# Fitting a Helical Minibinder to Elongation Factor Tu

A site built from loops and short stretches of strand poses a mixed chemical problem. Its nonpolar patches need covering, while its charged side chains and exposed backbone need polar partners to replace the water that a binder displaces. The site considered here lies on elongation factor Tu from Leminorella, the protein that delivers aminoacyl-tRNA to the ribosome.

Target sequence: MTPKALLVDILFYPSEPGRRSAAPNLSCGRYCPHLIVKGTKDYLGIRFVDGDVAPLGNWITASLETMYDRVDYRLLLSEGAEFYIAEGGNIVGEGRVVGIEMND

Starting minibinder, 94 residues: MSELEKKIATFAEMLENFLEQWEEDFPESLKGLSEKEIKEARKNAKEVLKIILSDMEAQAEKYRKEAEGMGALKPYLERIEKSIEELKKIIASL

A model of the two together, with the target as the first chain:
Amino acid sequence: MTPKALLVDILFYPSEPGRRSAAPNLSCGRYCPHLIVKGTKDYLGIRFVDGDVAPLGNWITASLETMYDRVDYRLLLSEGAEFYIAEGGNIVGEGRVVGIEMND
Amino acid sequence: MSELEKKIATFAEMLENFLEQWEEDFPESLKGLSEKEIKEARKNAKEVLKIILSDMEAQAEKYRKEAEGMGALKPYLERIEKSIEELKKIIASL
Repeated sequence: MTPKALLVDILFYPSEPGRRSAAPNLSCGRYCPHLIVKGTKDYLGIRFVDGDVAPLGNWITASLETMYDRVDYRLLLSEGAEFYIAEGGNIVGEGRVVGIEMND
Repeated sequence: MSELEKKIATFAEMLENFLEQWEEDFPESLKGLSEKEIKEARKNAKEVLKIILSDMEAQAEKYRKEAEGMGALKPYLERIEKSIEELKKIIASL
């Protein structure tokens, strides 16, 4: 079984050089960063499908789906997993998995 | 649309969105950095993008095999290959 969507709590760090100047649009389907599970070197491609609207520096709830069909996504992105949000080589935020919606 | 077609089309779109985002965001991330910091940022980006390329190529190969003989899926596969070639060019330029 492959996860259909993940529910996450996330934080985008305050603006500074090398980070975002404004919160990304999480609902348009066009924001596709990578996640780095803390303690690993795996870059897990994802697409945000929805999320709360808030300024940088606030914890928000969002949902996302995975870009790659890797079998280890279930192990790496289990409930409670903590991750960084990366835009290429730049860490722009962090979060944790709070729920998993499975494909039928 | 079949489930395979949906998955392949979604993957093609995700790759295109990633590259568009990269093209806009990476130059912005360099603003305010020293020359030394920019050099390090480009080196780090190159290393990260190589890892990402490996995953994209693996997924594309999986879809290519699954879509074998399905001509209707060829346009999506061509978009994926174009995105992979674009990523290779970005990596080479770093």

All structures here are predicted, and every verdict on binding is computed from them rather than measured. Each trial makes one or more replacements in the running best, which at first is the starting design. Replacements are always in the binder, and target residues are identified as such.

## Trial 1: F11->E and M14->I

In helix 1, F11 rests against target M67 and Y68, and M14 against target R47, E65 and M67. Together, F11->E and M14->I are predicted to impair binding severely, and the starting design stays. The variant has no reliable modelled placement. A carboxylate may suit this nonpolar patch poorly, but the effects of the replacements cannot be separated.

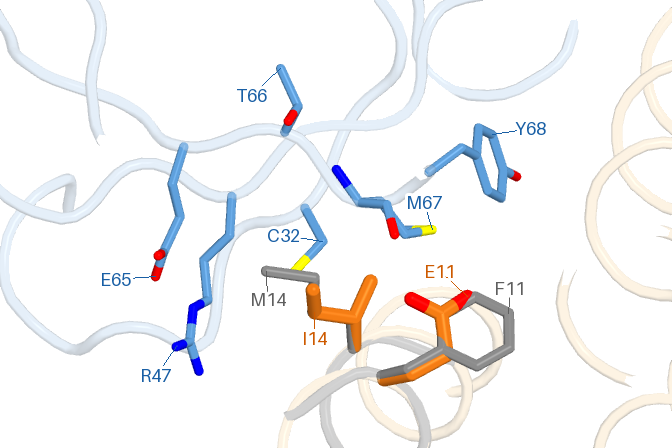
F11->E and M14->I laid onto the earlier pose near target R47, M67 and Y68, with old side chains gray, new ones orange and target residues blue. Only one of the repeated predictions is pictured each time, with dashes for its possible hydrogen bonds; the text goes by what most predictions agree on, which may be fewer bonds.

## Trial 2: Q59->I

Q59, in helix 2, touches target Y68 and D69 and hydrogen-bonds to the D69 backbone. The binder bearing Q59->I is predicted to stick far worse than the running best and is dropped. Its position on the target is uncertain. Isoleucine has no side-chain amide, so the missing hydrogen bond is a plausible cause.

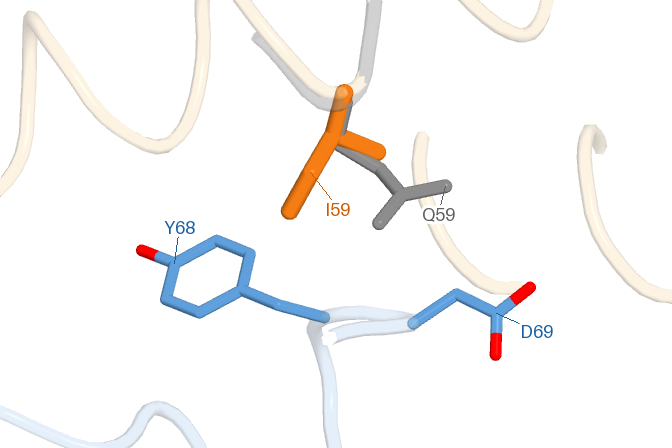
Q59->I laid onto the earlier pose beside target Y68 and D69.

## Trial 3: Q59->L

Q59->L puts leucine in place of the same glutamine beside target Y68 and D69. Predicted binding versus the running best: far weaker, so Q59 stays. Again no dependable complex emerges. Leucine suits helices better than isoleucine does, which points to loss of the amide as the shared problem.

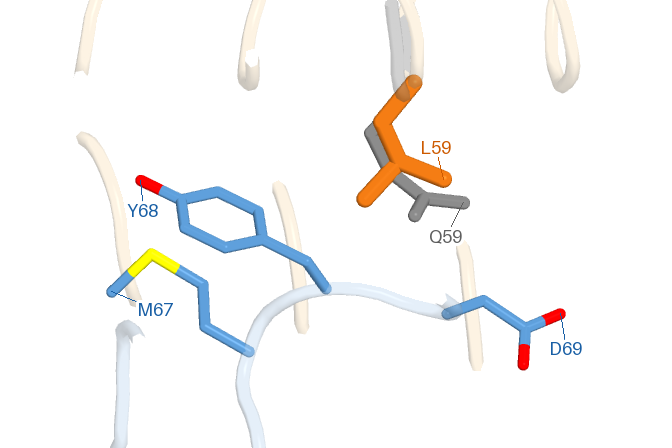
Q59->L laid onto the earlier pose near target M67, Y68 and D69.

## Trial 4: M14->Q

M14->Q changes only the methionine lying against target R47, E65 and M67. Set against the running best, the variant shows far inferior computed binding and is discarded. Its contacts cannot be assigned reliably. Glutamine is similar in length but much more polar, suggesting that position 14 needs nonpolar surface.

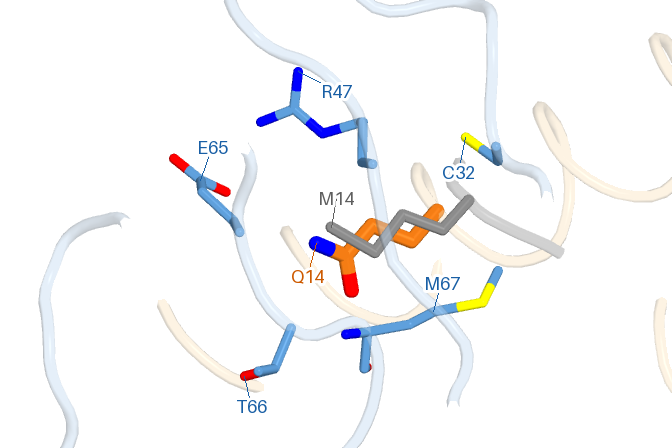
M14->Q with target C32, R47, E65 and M67.

## Trial 5: M14->Y and D25->N

M14 meets target R47, E65 and M67. Farther along helix 1, D25 forms a salt bridge with target R20 but sits near the like charge of target E87. Upon M14->Y and D25->N, the complex is predicted to form more readily, and both are carried forward.

Y14 lies against target C32, M67 and Y68 and hydrogen-bonds to Y68, while N25 hydrogen-bonds to target E87. Binder N44 gains a bond to the backbone of target G89, although binder F11 leaves target M67. Aromatic packing and relief of charge repulsion may each contribute.

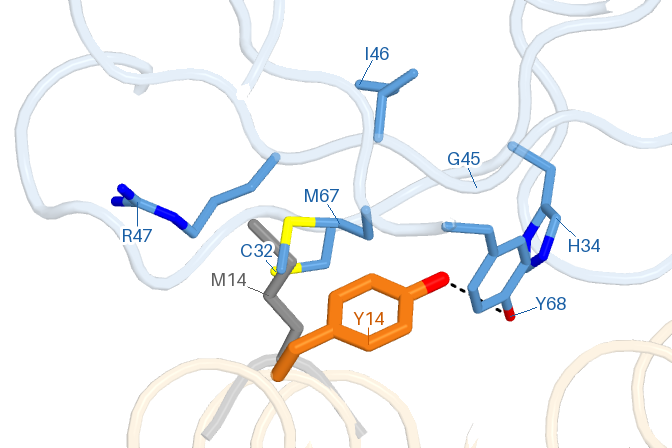
M14->Y among target C32, H34, M67 and Y68.

## Trial 6: I52->Y

I52, in helix 2, sits against target H34. I52->Y is expected to impair binding, so isoleucine stays. The prediction does not settle on an arrangement, but the larger ring may crowd this part of the interface.

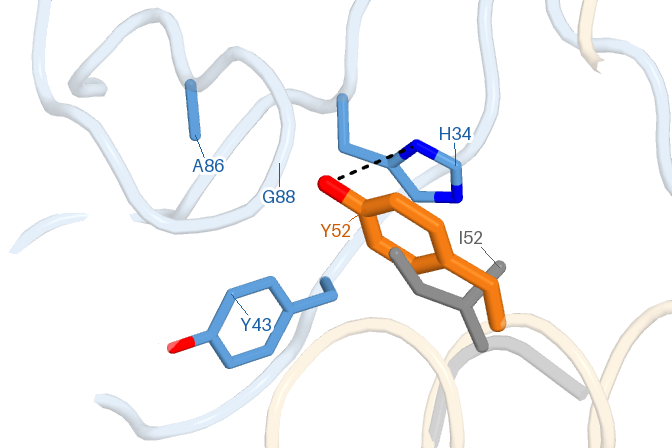
I52->Y near target H34, Y43 and G88.

## Trial 7: Q21->N

Q21, in helix 1, touches target Y31 and hydrogen-bonds to the backbone of target C32. The binder bearing Q21->N is predicted to stick far better than the running best and takes its place.

N21 bonds to the backbone of target R30 and C32 while still touching Y31. Binder Y14 gains a hydrogen bond to target H34, and binder N17 reaches target C32. Shortening the side chain by one methylene may let the helix settle more snugly against this loop.

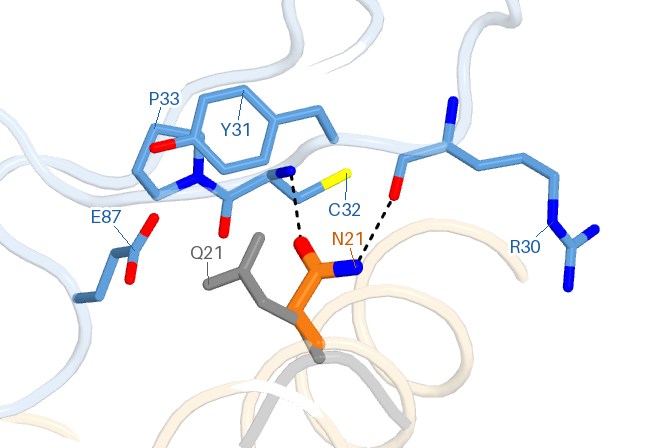
Q21->N beside target R30, Y31 and C32.

## Trial 8: E20->D, N21->F, I52->S and M56->W

In helix 1, E20 pairs with target R30, and N21 bonds to the backbone of that loop. In helix 2, I52 touches target H34 and Y43, and M56 touches target Y68. Predicted binding with these replacements versus the running best: far weaker. None is kept.

D20 retains the salt bridge, while S52 and W56 hydrogen-bond to target H34 and Y68, respectively. F21 leans on target Y31 and E87 but gives up the backbone bonds, a plausible though unisolated cause.

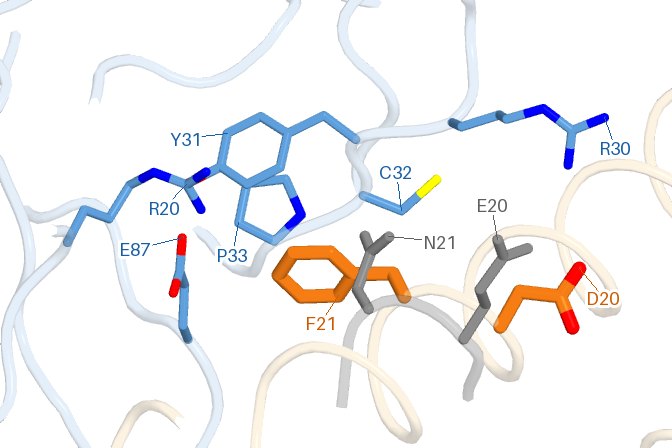
N21->F and E20->D near target R30, Y31, C32 and E87.

## Trial 9: L33->N

L33, in a binder loop, covers target P17 and G18. Set against the running best, the L33->N variant has far inferior modelled binding and is rejected. N33 only grazes target P17, and binder Y14, N21 and N25 also lose contacts. The leucine may serve as a nonpolar anchor that steadies helix 1.

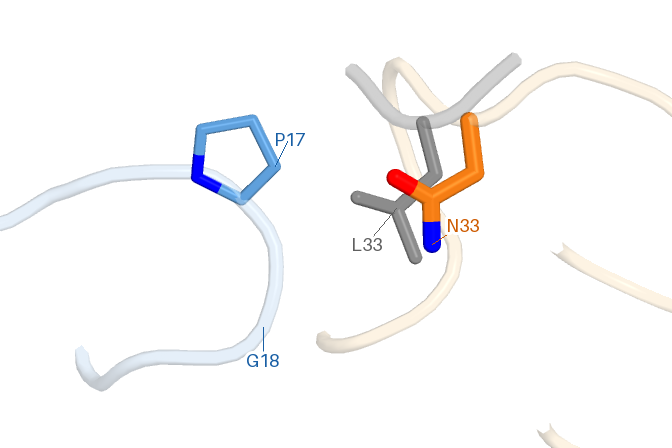
L33->N beside target P17 and G18.

## Trial 10: N25->Q and N44->H

N25 hydrogen-bonds to target E87, and N44, in helix 2, to the backbone of target G89. Upon N25->Q and N44->H, the complex is expected to form less readily, so both asparagines remain.

H44 preserves the backbone bond, whereas Q25 switches to target R20, and binder N21 loses its bond to target C32. Either larger side chain could be nudging helix 1 out of place.

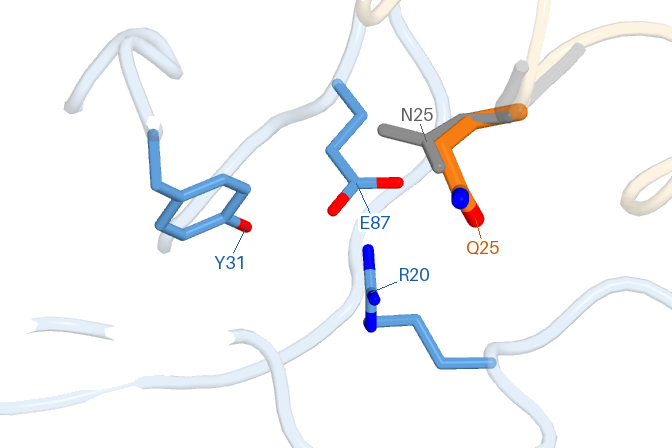
N25->Q with target R20, Y31 and E87.

## Trial 11: F11->Y

F11 now rests on target Y68. F11->Y is predicted to improve binding and joins the running best. Y11 keeps the ring contact and adds a hydrogen bond to the same residue. That bond may outweigh the contacts lost between binder Y14, N17 and I52 and target H34, C32 and Y43, respectively.

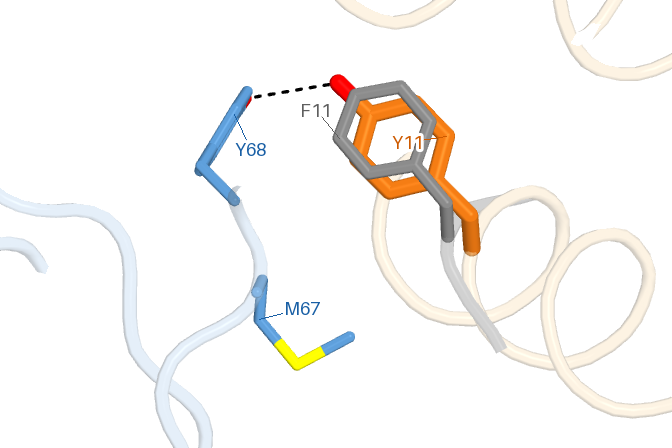
F11->Y beside target M67 and Y68.

## Trial 12: A58->E

A58, in helix 2, makes no lasting contact with the target. The binder bearing A58->E is predicted to stick about as well as the running best, which stays unchanged. E58 finds no partner either, which likely explains why the charge is tolerated.

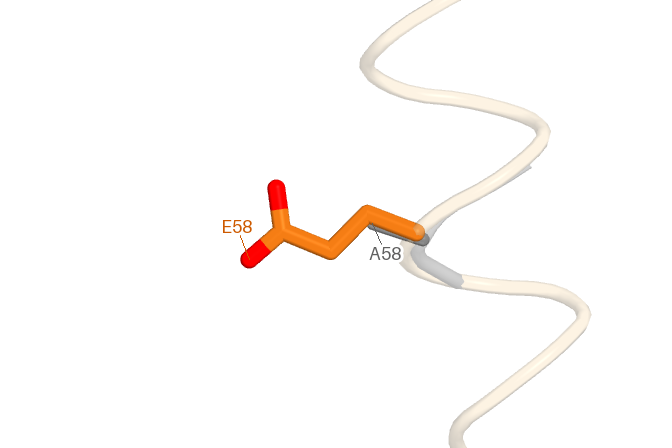
A58->E, with no target residue near enough to draw.

## Trial 13: T10->G

T10, in helix 1, only brushes target M67. T10->G versus the running best: roughly equivalent in computed binding, and not adopted here. G10 makes the same glancing contact, so the threonine side chain appears to contribute little.

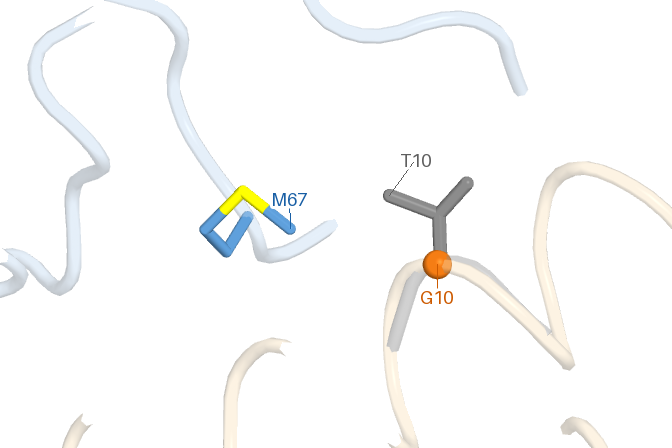
T10->G near target M67.

## Trial 14: Y14->K, K31->E, D55->L and Q59->R

Y14 covers target C32, M67 and Y68, and the binder's loop residue K31 skims target P17 and G18. In helix 2, D55 and Q59 touch target Y68, with D55 salt-bridged to target R70 and Q59 hydrogen-bonded to target D69. Set against the running best, this variant shows far inferior predicted binding and is dropped.

No trustworthy placement results. Removing a ring, a salt bridge and an amide at once offers several explanations and isolates none.

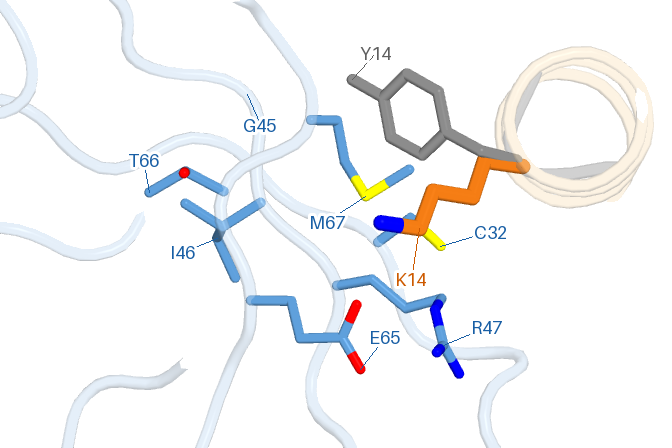
Y14->K laid onto the earlier pose near target C32, R47, E65 and M67.

## Trial 15: Y11->F and N17->Q

Y11 hydrogen-bonds to target Y68. N17, also in helix 1, touches target R30 and bonds to the backbone of target G29. Upon Y11->F and N17->Q, the complex is predicted to form far less readily, and neither is kept.

Both new residues keep their packing but lose their hydrogen bonds, while binder Y14 and M56 gain contact with target G45 and Y68, respectively. Undoing trial 11 likely explains part of the decline, and the longer polar Q17 may add to it.

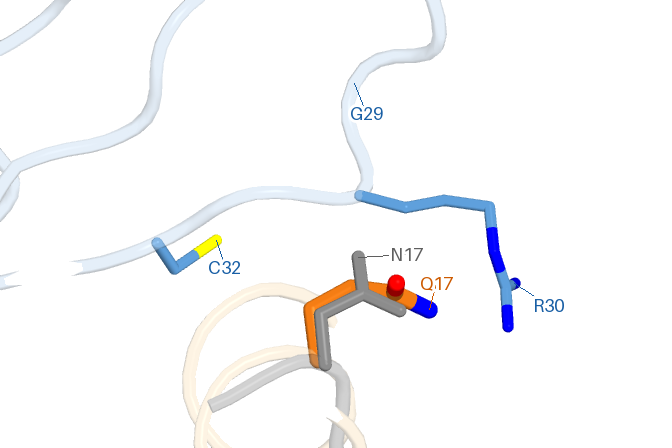
N17->Q with target G29, R30 and C32.

## Trial 16: E3->R, T10->G, N17->I and S54->K

E3 in helix 1 and S54 in helix 2 have no regular target partner. T10 grazes target M67, and N17 engages target G29 and R30. These replacements together are expected to improve binding, and all are carried forward.

I17 gives up the backbone bond and lies against target R30 and C32. Binder Q59 gains packing with target D69, while binder N21 leaves target Y31. Since R3, G10 and K54 add no contacts, nonpolar packing by I17 is a reasonable explanation, but it is not tested alone.

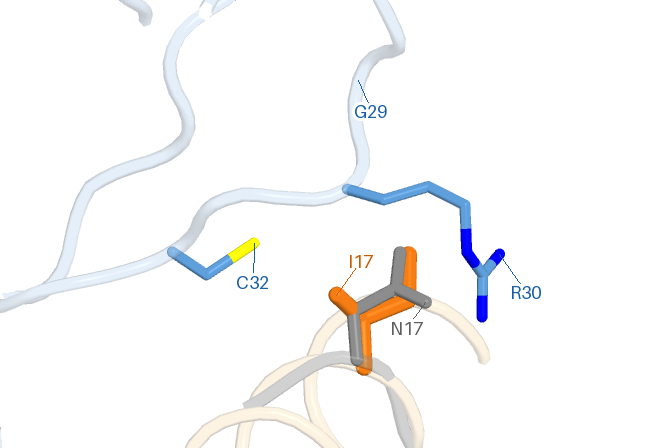
N17->I with target G29, R30 and C32.

## Trial 17: F18->A and N21->Q

F18, in helix 1, presses on target H34, and N21 bonds to the backbone of target R30 and C32. The binder bearing F18->A and N21->Q is predicted to stick far worse than the running best and is set aside.

Q21 keeps the backbone bonds, but A18 scarcely reaches target C32, and binder W22, N25 and L33 lose packing. The missing ring may leave a gap, and trial 7 suggests that glutamine's extra length also carries a cost.

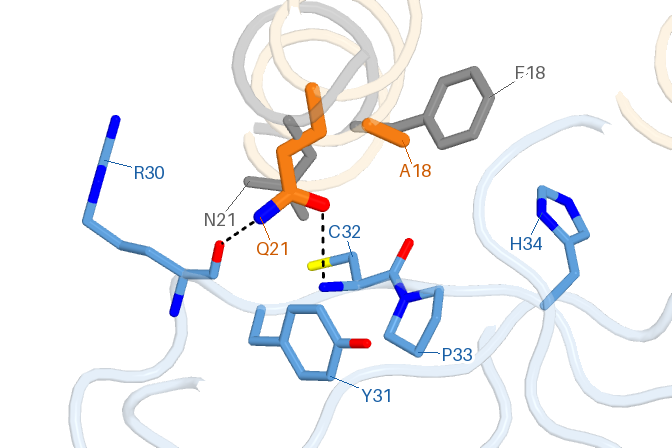
N21->Q and F18->A near target R30, Y31, C32 and H34.

## Trial 18: K7->E, Y14->F, F18->Y and I52->L

K7, in helix 1, forms a salt bridge with target D69. Y14 covers target C32, M67 and Y68, while F18 and I52 meet target H34. Set against the running best, the variant has far inferior computed binding and is not retained.

Its position on the target is unresolved, so contacts cannot explain the result. E7 may repel target D69, and the subtler replacements may disturb a close fit.

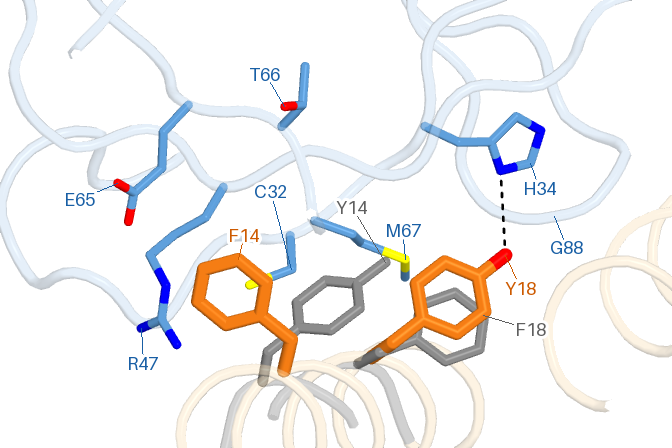
Y14->F and F18->Y among target C32, H34, M67 and G88.

## The resulting design

The overall best comes from trial 16 and is predicted to bind far better than the start, with a confidently modelled interface. It carries E3->R, T10->G, F11->Y, M14->Y, N17->I, Q21->N, D25->N and S54->K.

Final sequence: MSRLEKKIAGYAEYLEIFLENWEENFPESLKGLSEKEIKEARKNAKEVLKIILKDMEAQAEKYRKEAEGMGALKPYLERIEKSIEELKKIIASL

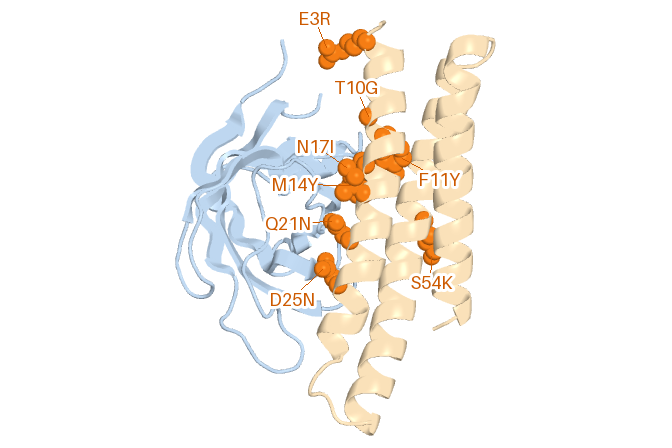
The whole final complex, with the target pale blue, the binder pale orange and side chains that differ from the start as orange spheres.

## What this target wants from a binder

On helix 1, the predictions favor aromatic side chains: tyrosines at 11 and 14 around target Y68, and phenylalanine at 18 against target H34. Nonpolar residues extend that surface, with I17 on target R30 and C32, L33 on target P17, and I52 on target H34. Binder W22, V48 and I51 cover the patch around target Y43 and G88, though they are never varied.

Among polar contacts, the predictions favor amides of suitable length. Asparagine at 21, facing the backbone of target R30 and C32, and glutamine at 59, facing target D69, both have support from single replacements. Asparagine at 25, beside target E87, and at 44, beside target G89, is supported only by combined trials. Complementary charges complete the modelled interface: K7 and K62 with target D69, E20 with target R30, and D55 with target R70.

The predictions disfavor glutamine at 14 or 21, asparagine at 33, tyrosine at 52 and aliphatic side chains at 59. Positions with little or no target contact, such as 10 and 58, appear to leave more freedom.